# Fitting a nanobody to a Rhodobacterales phosphotransferase

This site on a Rhodobacterales phosphotransferase posed a mixed chemical problem. Its loops set acidic side chains beside hydrophobic ones and exposed backbone, so a binder had to cover nonpolar surface without stranding polar groups. All structures and binding outcomes described here were computed rather than measured.

Target: MTSPPDLSGFGTATILHLLTGGFRNEVWKVEIDGKLYVAKSTRRSEAQVNWMTGLMSLAARAGFRTPQLHRSANGTYISGGFTLESYLSGHLCAEGNMPDISRALTAFHQASRALPQRPGFASCADLLTKDVGGDVDMRALPDDLRQKIRRAFAAIADQPVVPVHGDLGEINVLIADGLPPALIDWDESRVDCAFFDLQRLPGVTLSAAEEKASLAFEIATCWQSEAEYSQNLARKLT

Starting nanobody: QVQLVESGGGLVQAEGSLRLSCLVSGDVFNIKAMGWYRQAPGKQREFVARIHYYLDPKYADSVRGRFTISKDNSKKTLYLQMGSLQPEDTAVYYCRLWARATYWGQGTQVTVSS

Numbering runs sequentially along each chain, without an antibody scheme. Each mutant was built on and compared with the reference, the best design so far, initially the starting nanobody.

## L55Y and R100K

Binder L55 in CDR2 touched target L92 and L174, while R100 in CDR3 formed salt bridges with target E188 and E218. L55Y with R100K left a weaker predicted binder. Y55 reached target Y87 but left L92, and K100 kept only the E188 bridge. Either loss may have mattered.

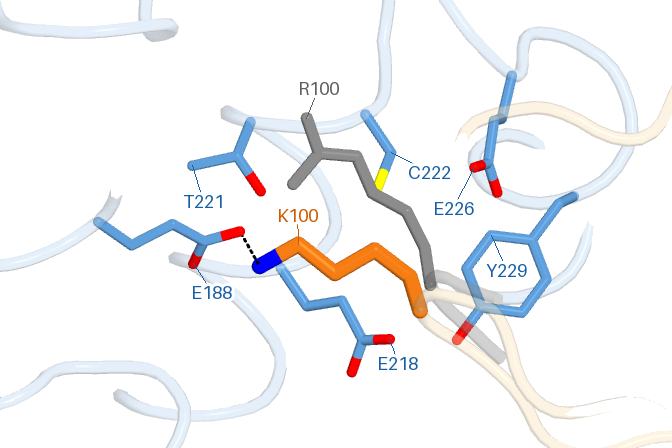
R100K near target E188 and E218, with the old binder overlaid on the new pose (old side chain gray, new orange, target blue). Dashes in these pictures mark polar contacts in a single prediction; the description keeps to bonds found in a majority of the models.

## Y53L and L55M

In CDR2, Y53 lay against target G21, I184 and D185 and hydrogen-bonded to N172; L55 touched target L92 and L174. Against the reference, Y53L with L55M was predicted to bind worse. M55 kept leucine's partners, but L53 shifted to target T20 and V27 without a hydrogen bond, suggesting that tyrosine was the costlier loss.

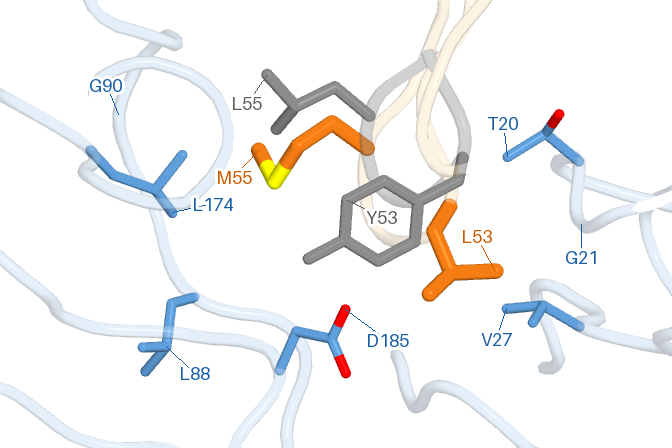
Y53L and L55M with target T20, V27, L174 and D185.

## K32V and R96K

K32 in CDR1 paired with target D167 and D185, and R96 in CDR3 with target E95. Predicted binding by the K32V/R96K mutant trailed the reference by far. No reliable arrangement of the complex emerged. Removing a positive charge beside two aspartates was a plausible cause, though R96K may have contributed.

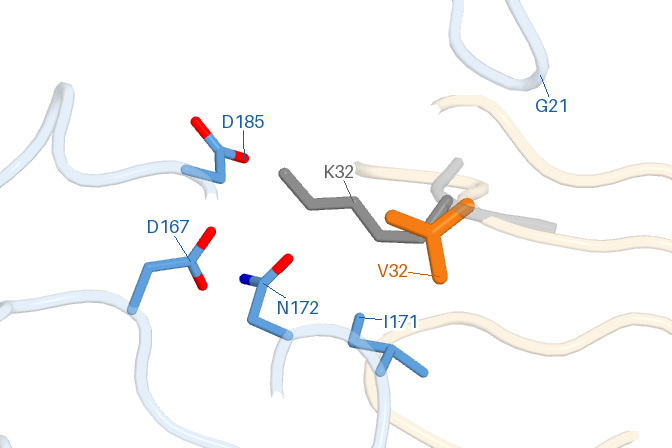
K32V with target D167, I171 and D185.

## F29W and N30Y

In CDR1, F29 rested on target R24 and E226, while N30 only grazed target E188. With F29W and N30Y, predicted binding improved, and this mutant became the reference. W29 added target S225, Y30 hydrogen-bonded to target D185, and both backbones bonded to E226, perhaps anchoring the loop better.

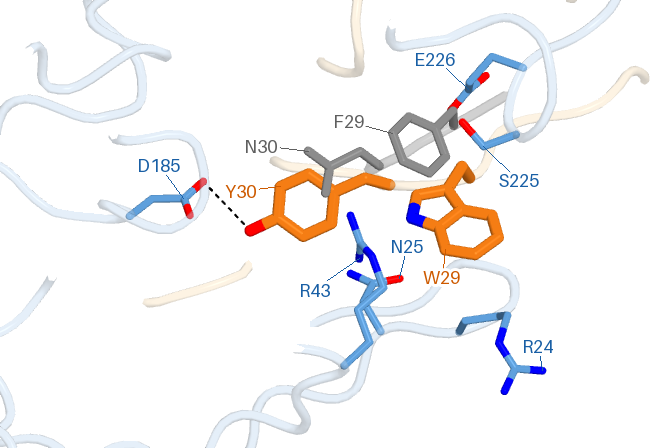
F29W and N30Y near target R24, D185 and E226, with the old binder overlaid on the new pose.

## W29S and R50F

Binder W29 covered target R24, S225 and E226; R50 in CDR2 touched target L92. When W29S and R50F were introduced, the modelled complex was tighter, and both were carried forward. S29 hydrogen-bonded to the backbone of target S225, while F50 spread across target L92, A94 and E95. Binder framework residues Y37 and F47 joined that patch, which may have suited a flat, nonpolar ring.

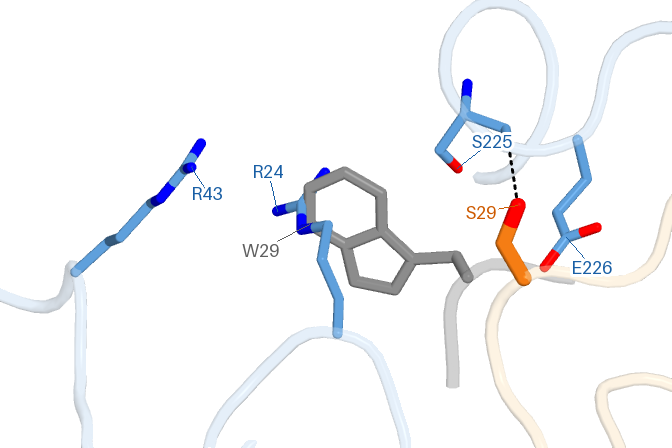
W29S with target R24, S225 and E226.

## S29K and Y30R

Binder S29 bonded to target S225 and E226; Y30 touched target F23, R24 and E226. S29K with Y30R left an about equally good predicted binder, so the reference stayed. K29 retained the backbone bond to E226, but R30 made little contact, suggesting that neither original side chain was essential.

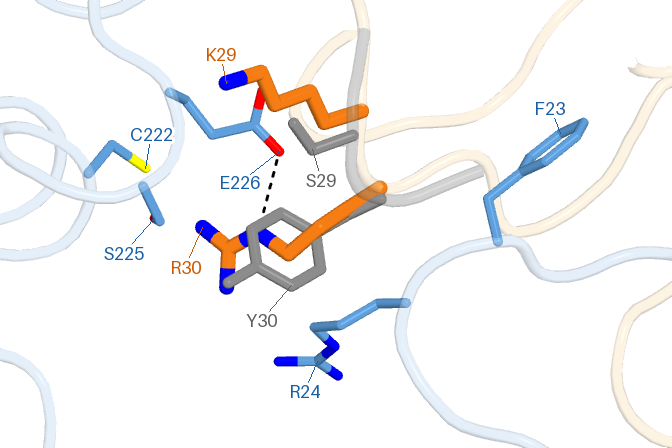
S29K and Y30R with target F23, R24 and E226.

## Y30I and I51R

Binder Y30 contacted target F23, R24 and E226, whereas I51 in CDR2 had no consistent partner. The prediction for Y30I with I51R was worse than for the reference. I30 kept only R24, and R51 brushed target L19. Since losing Y30's contacts had been tolerated before, the contacts did not explain this result.

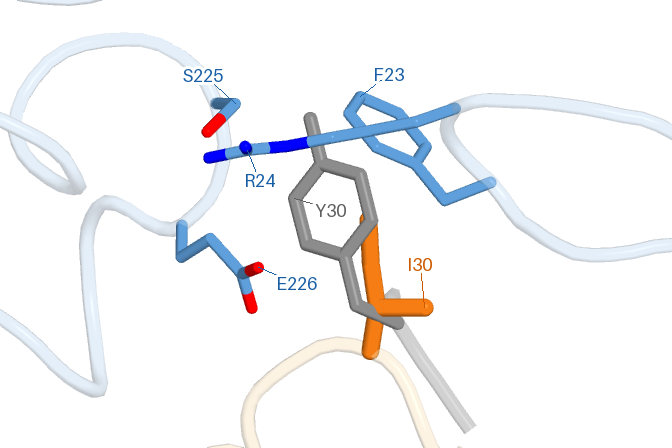
Y30I with target F23, R24 and E226.

## Y53W and R100K

Binder Y53 hydrogen-bonded to target N172 and D185; R100 bridged target E188 and E218. Computed binding by the Y53W/R100K mutant fell behind the reference. W53 touched target V27, K40 and D185 without those hydrogen bonds, and K100 again bridged only E188. Lysine probably could not span both carboxylates as arginine's broad guanidinium did.

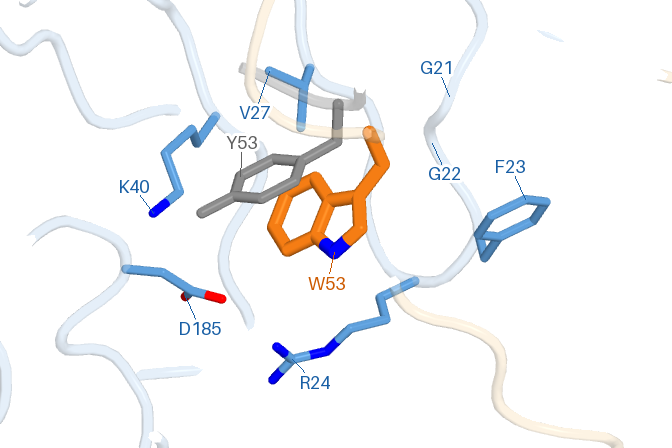
Y53W with target V27, K40 and D185.

## F50E and Y53R

Binder F50 covered target L92, A94 and E95, while Y53 bonded to target N172 and D185. With F50E and Y53R, predicted binding deteriorated sharply. E50 retained only L92, and the neighboring framework contacts disappeared. R53 gained a salt bridge to D185, but that apparently could not offset lost packing and a negative charge near E95.

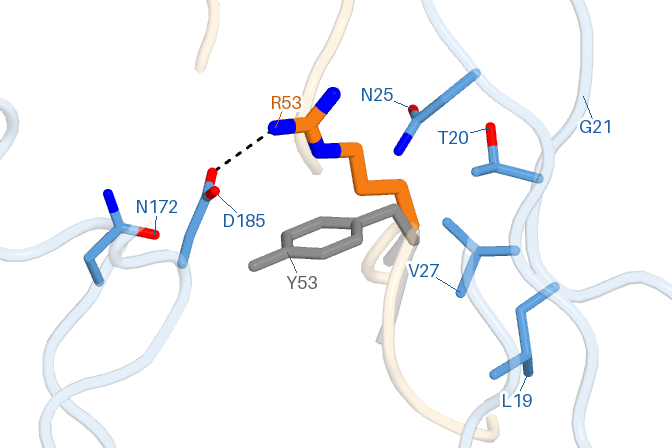
Y53R with target T20, N172 and D185.

## D56N and R100L

D56 in CDR2 paired with target K29 and hydrogen-bonded to H17 and Y87; binder R100 bridged target E188 and E218. When D56N and R100L were introduced, the modelled complex was far weaker. The binder could not be placed reliably. Neutralizing both residues likely removed important salt bridges, though their separate costs remained unknown.

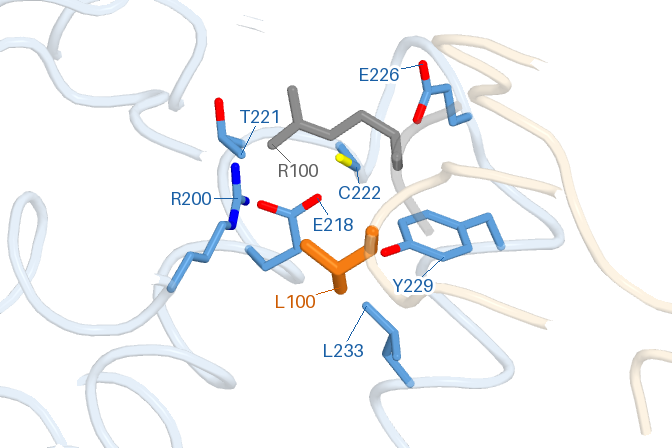
R100L with target E218, C222 and Y229.

## H52K and Y53V

In CDR2, H52 touched target L92 and bonded to the I171 backbone, while Y53 bonded to target N172 and D185. H52K with Y53V left a much weaker predicted binder. K52 took over N172 and D185 but abandoned L92 and the backbone bond; V53 touched target T20 and V27. One lysine apparently could not replace two polar rings.

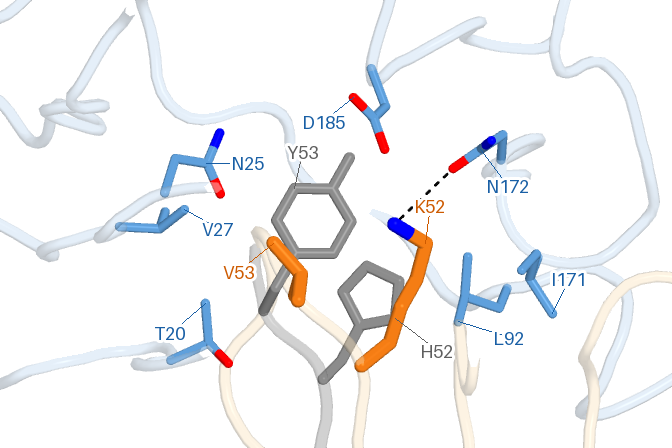
H52K and Y53V with target L92, I171, N172 and D185.

## Y30H and D56Y

Binder Y30 touched target F23, R24 and E226, and D56 engaged target H17, K29 and Y87. Compared with the reference, Y30H with D56Y was predicted to do worse. H30 kept only R24. Y56 lay against target K29 and L36, probably a poor exchange for aspartate's salt bridge and hydrogen bonds.

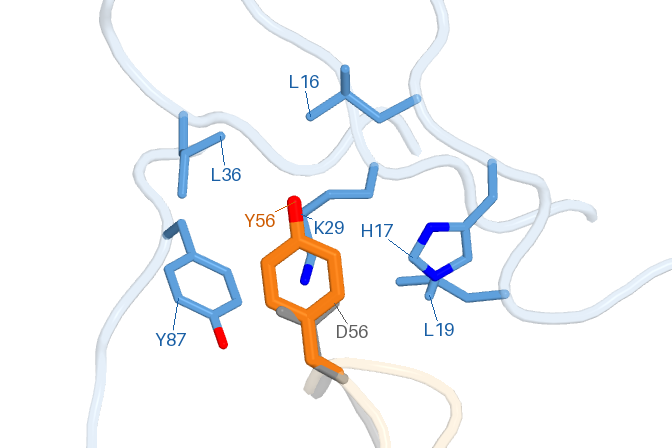
D56Y with target H17, K29, L36 and Y87.

## R96N and W98V

In CDR3, R96 now paired with target E170, while W98 hydrogen-bonded to that glutamate and covered target A94 and I171. Predicted binding by the R96N/W98V mutant trailed the reference. Neither replacement kept a lasting contact, presumably because both were too short.

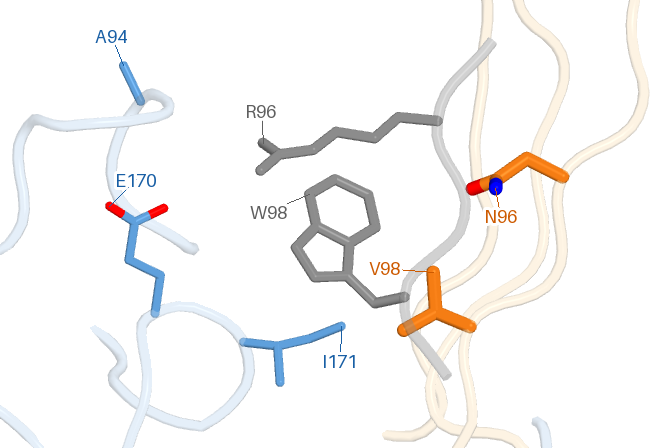
R96N and W98V with target A94, E170 and I171.

## Y54L and L55R

In CDR2, Y54 touched target V38, Y87 and I184 and bonded to the S86 and L88 backbones; L55 touched target Y87, L92 and L174. With Y54L and L55R, predicted binding improved, giving a new reference. L54 settled against target V27, K40 and D185. R55 preserved leucine's packing and added hydrogen bonds to the target's L88 and G90 backbones, suggesting that a long stem with a polar tip suited this surface.

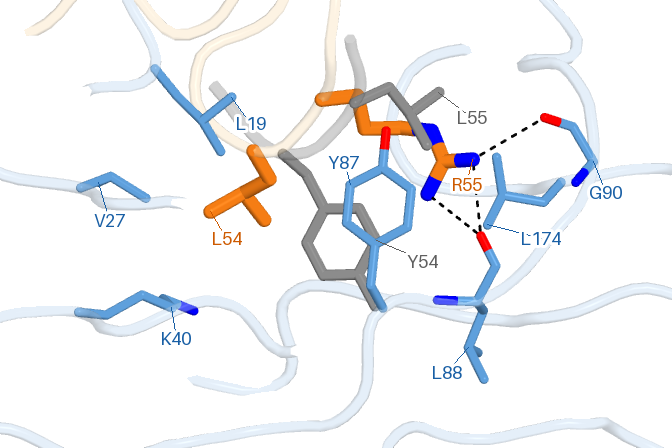
Y54L and L55R with target V27, K40, L88 and G90.

## The resulting design

The best design combined F29S, N30Y, R50F, Y54L and L55R. It was predicted to bind far better than the start, with a confidently modelled interface.

Final nanobody: QVQLVESGGGLVQAEGSLRLSCLVSGDVSYIKAMGWYRQAPGKQREFVAFIHYLRDPKYADSVRGRFTISKDNSKKTLYLQMGSLQPEDTAVYYCRLWARATYWGQGTQVTVSS

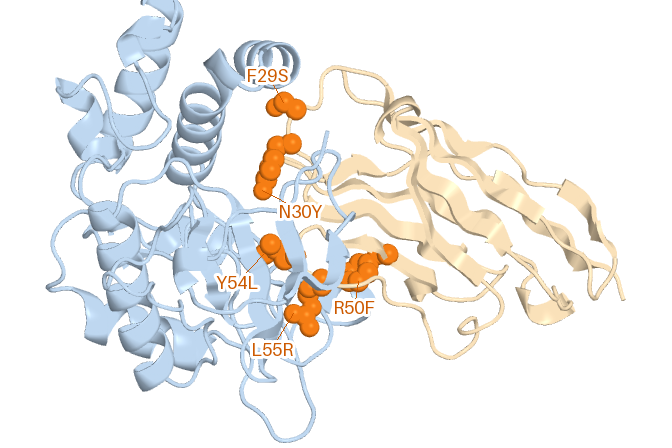
The whole final complex, with the target pale blue, the binder pale orange and side chains differing from the start as orange spheres.

## What this target wants from a binder

Because mutations came in pairs, individual preferences remained inferences. The predictions favored complementary charges on the binder: K32 facing target D167 and D185, D56 facing K29, R96 facing E170, and R100 facing E188 and E218.

They also favored rings at binder F50 and W98 for packing, and hydrogen-bonding rings at H52 and Y53. Leucine at 54 worked together with arginine at 55, which reached the target backbone. Positions 29 and 30 were more tolerant.

The predictions argued against neutralizing the charged anchors, shortening the CDR3 contact residues, placing an acid at 50 or replacing Y53, even where a new salt bridge formed in return.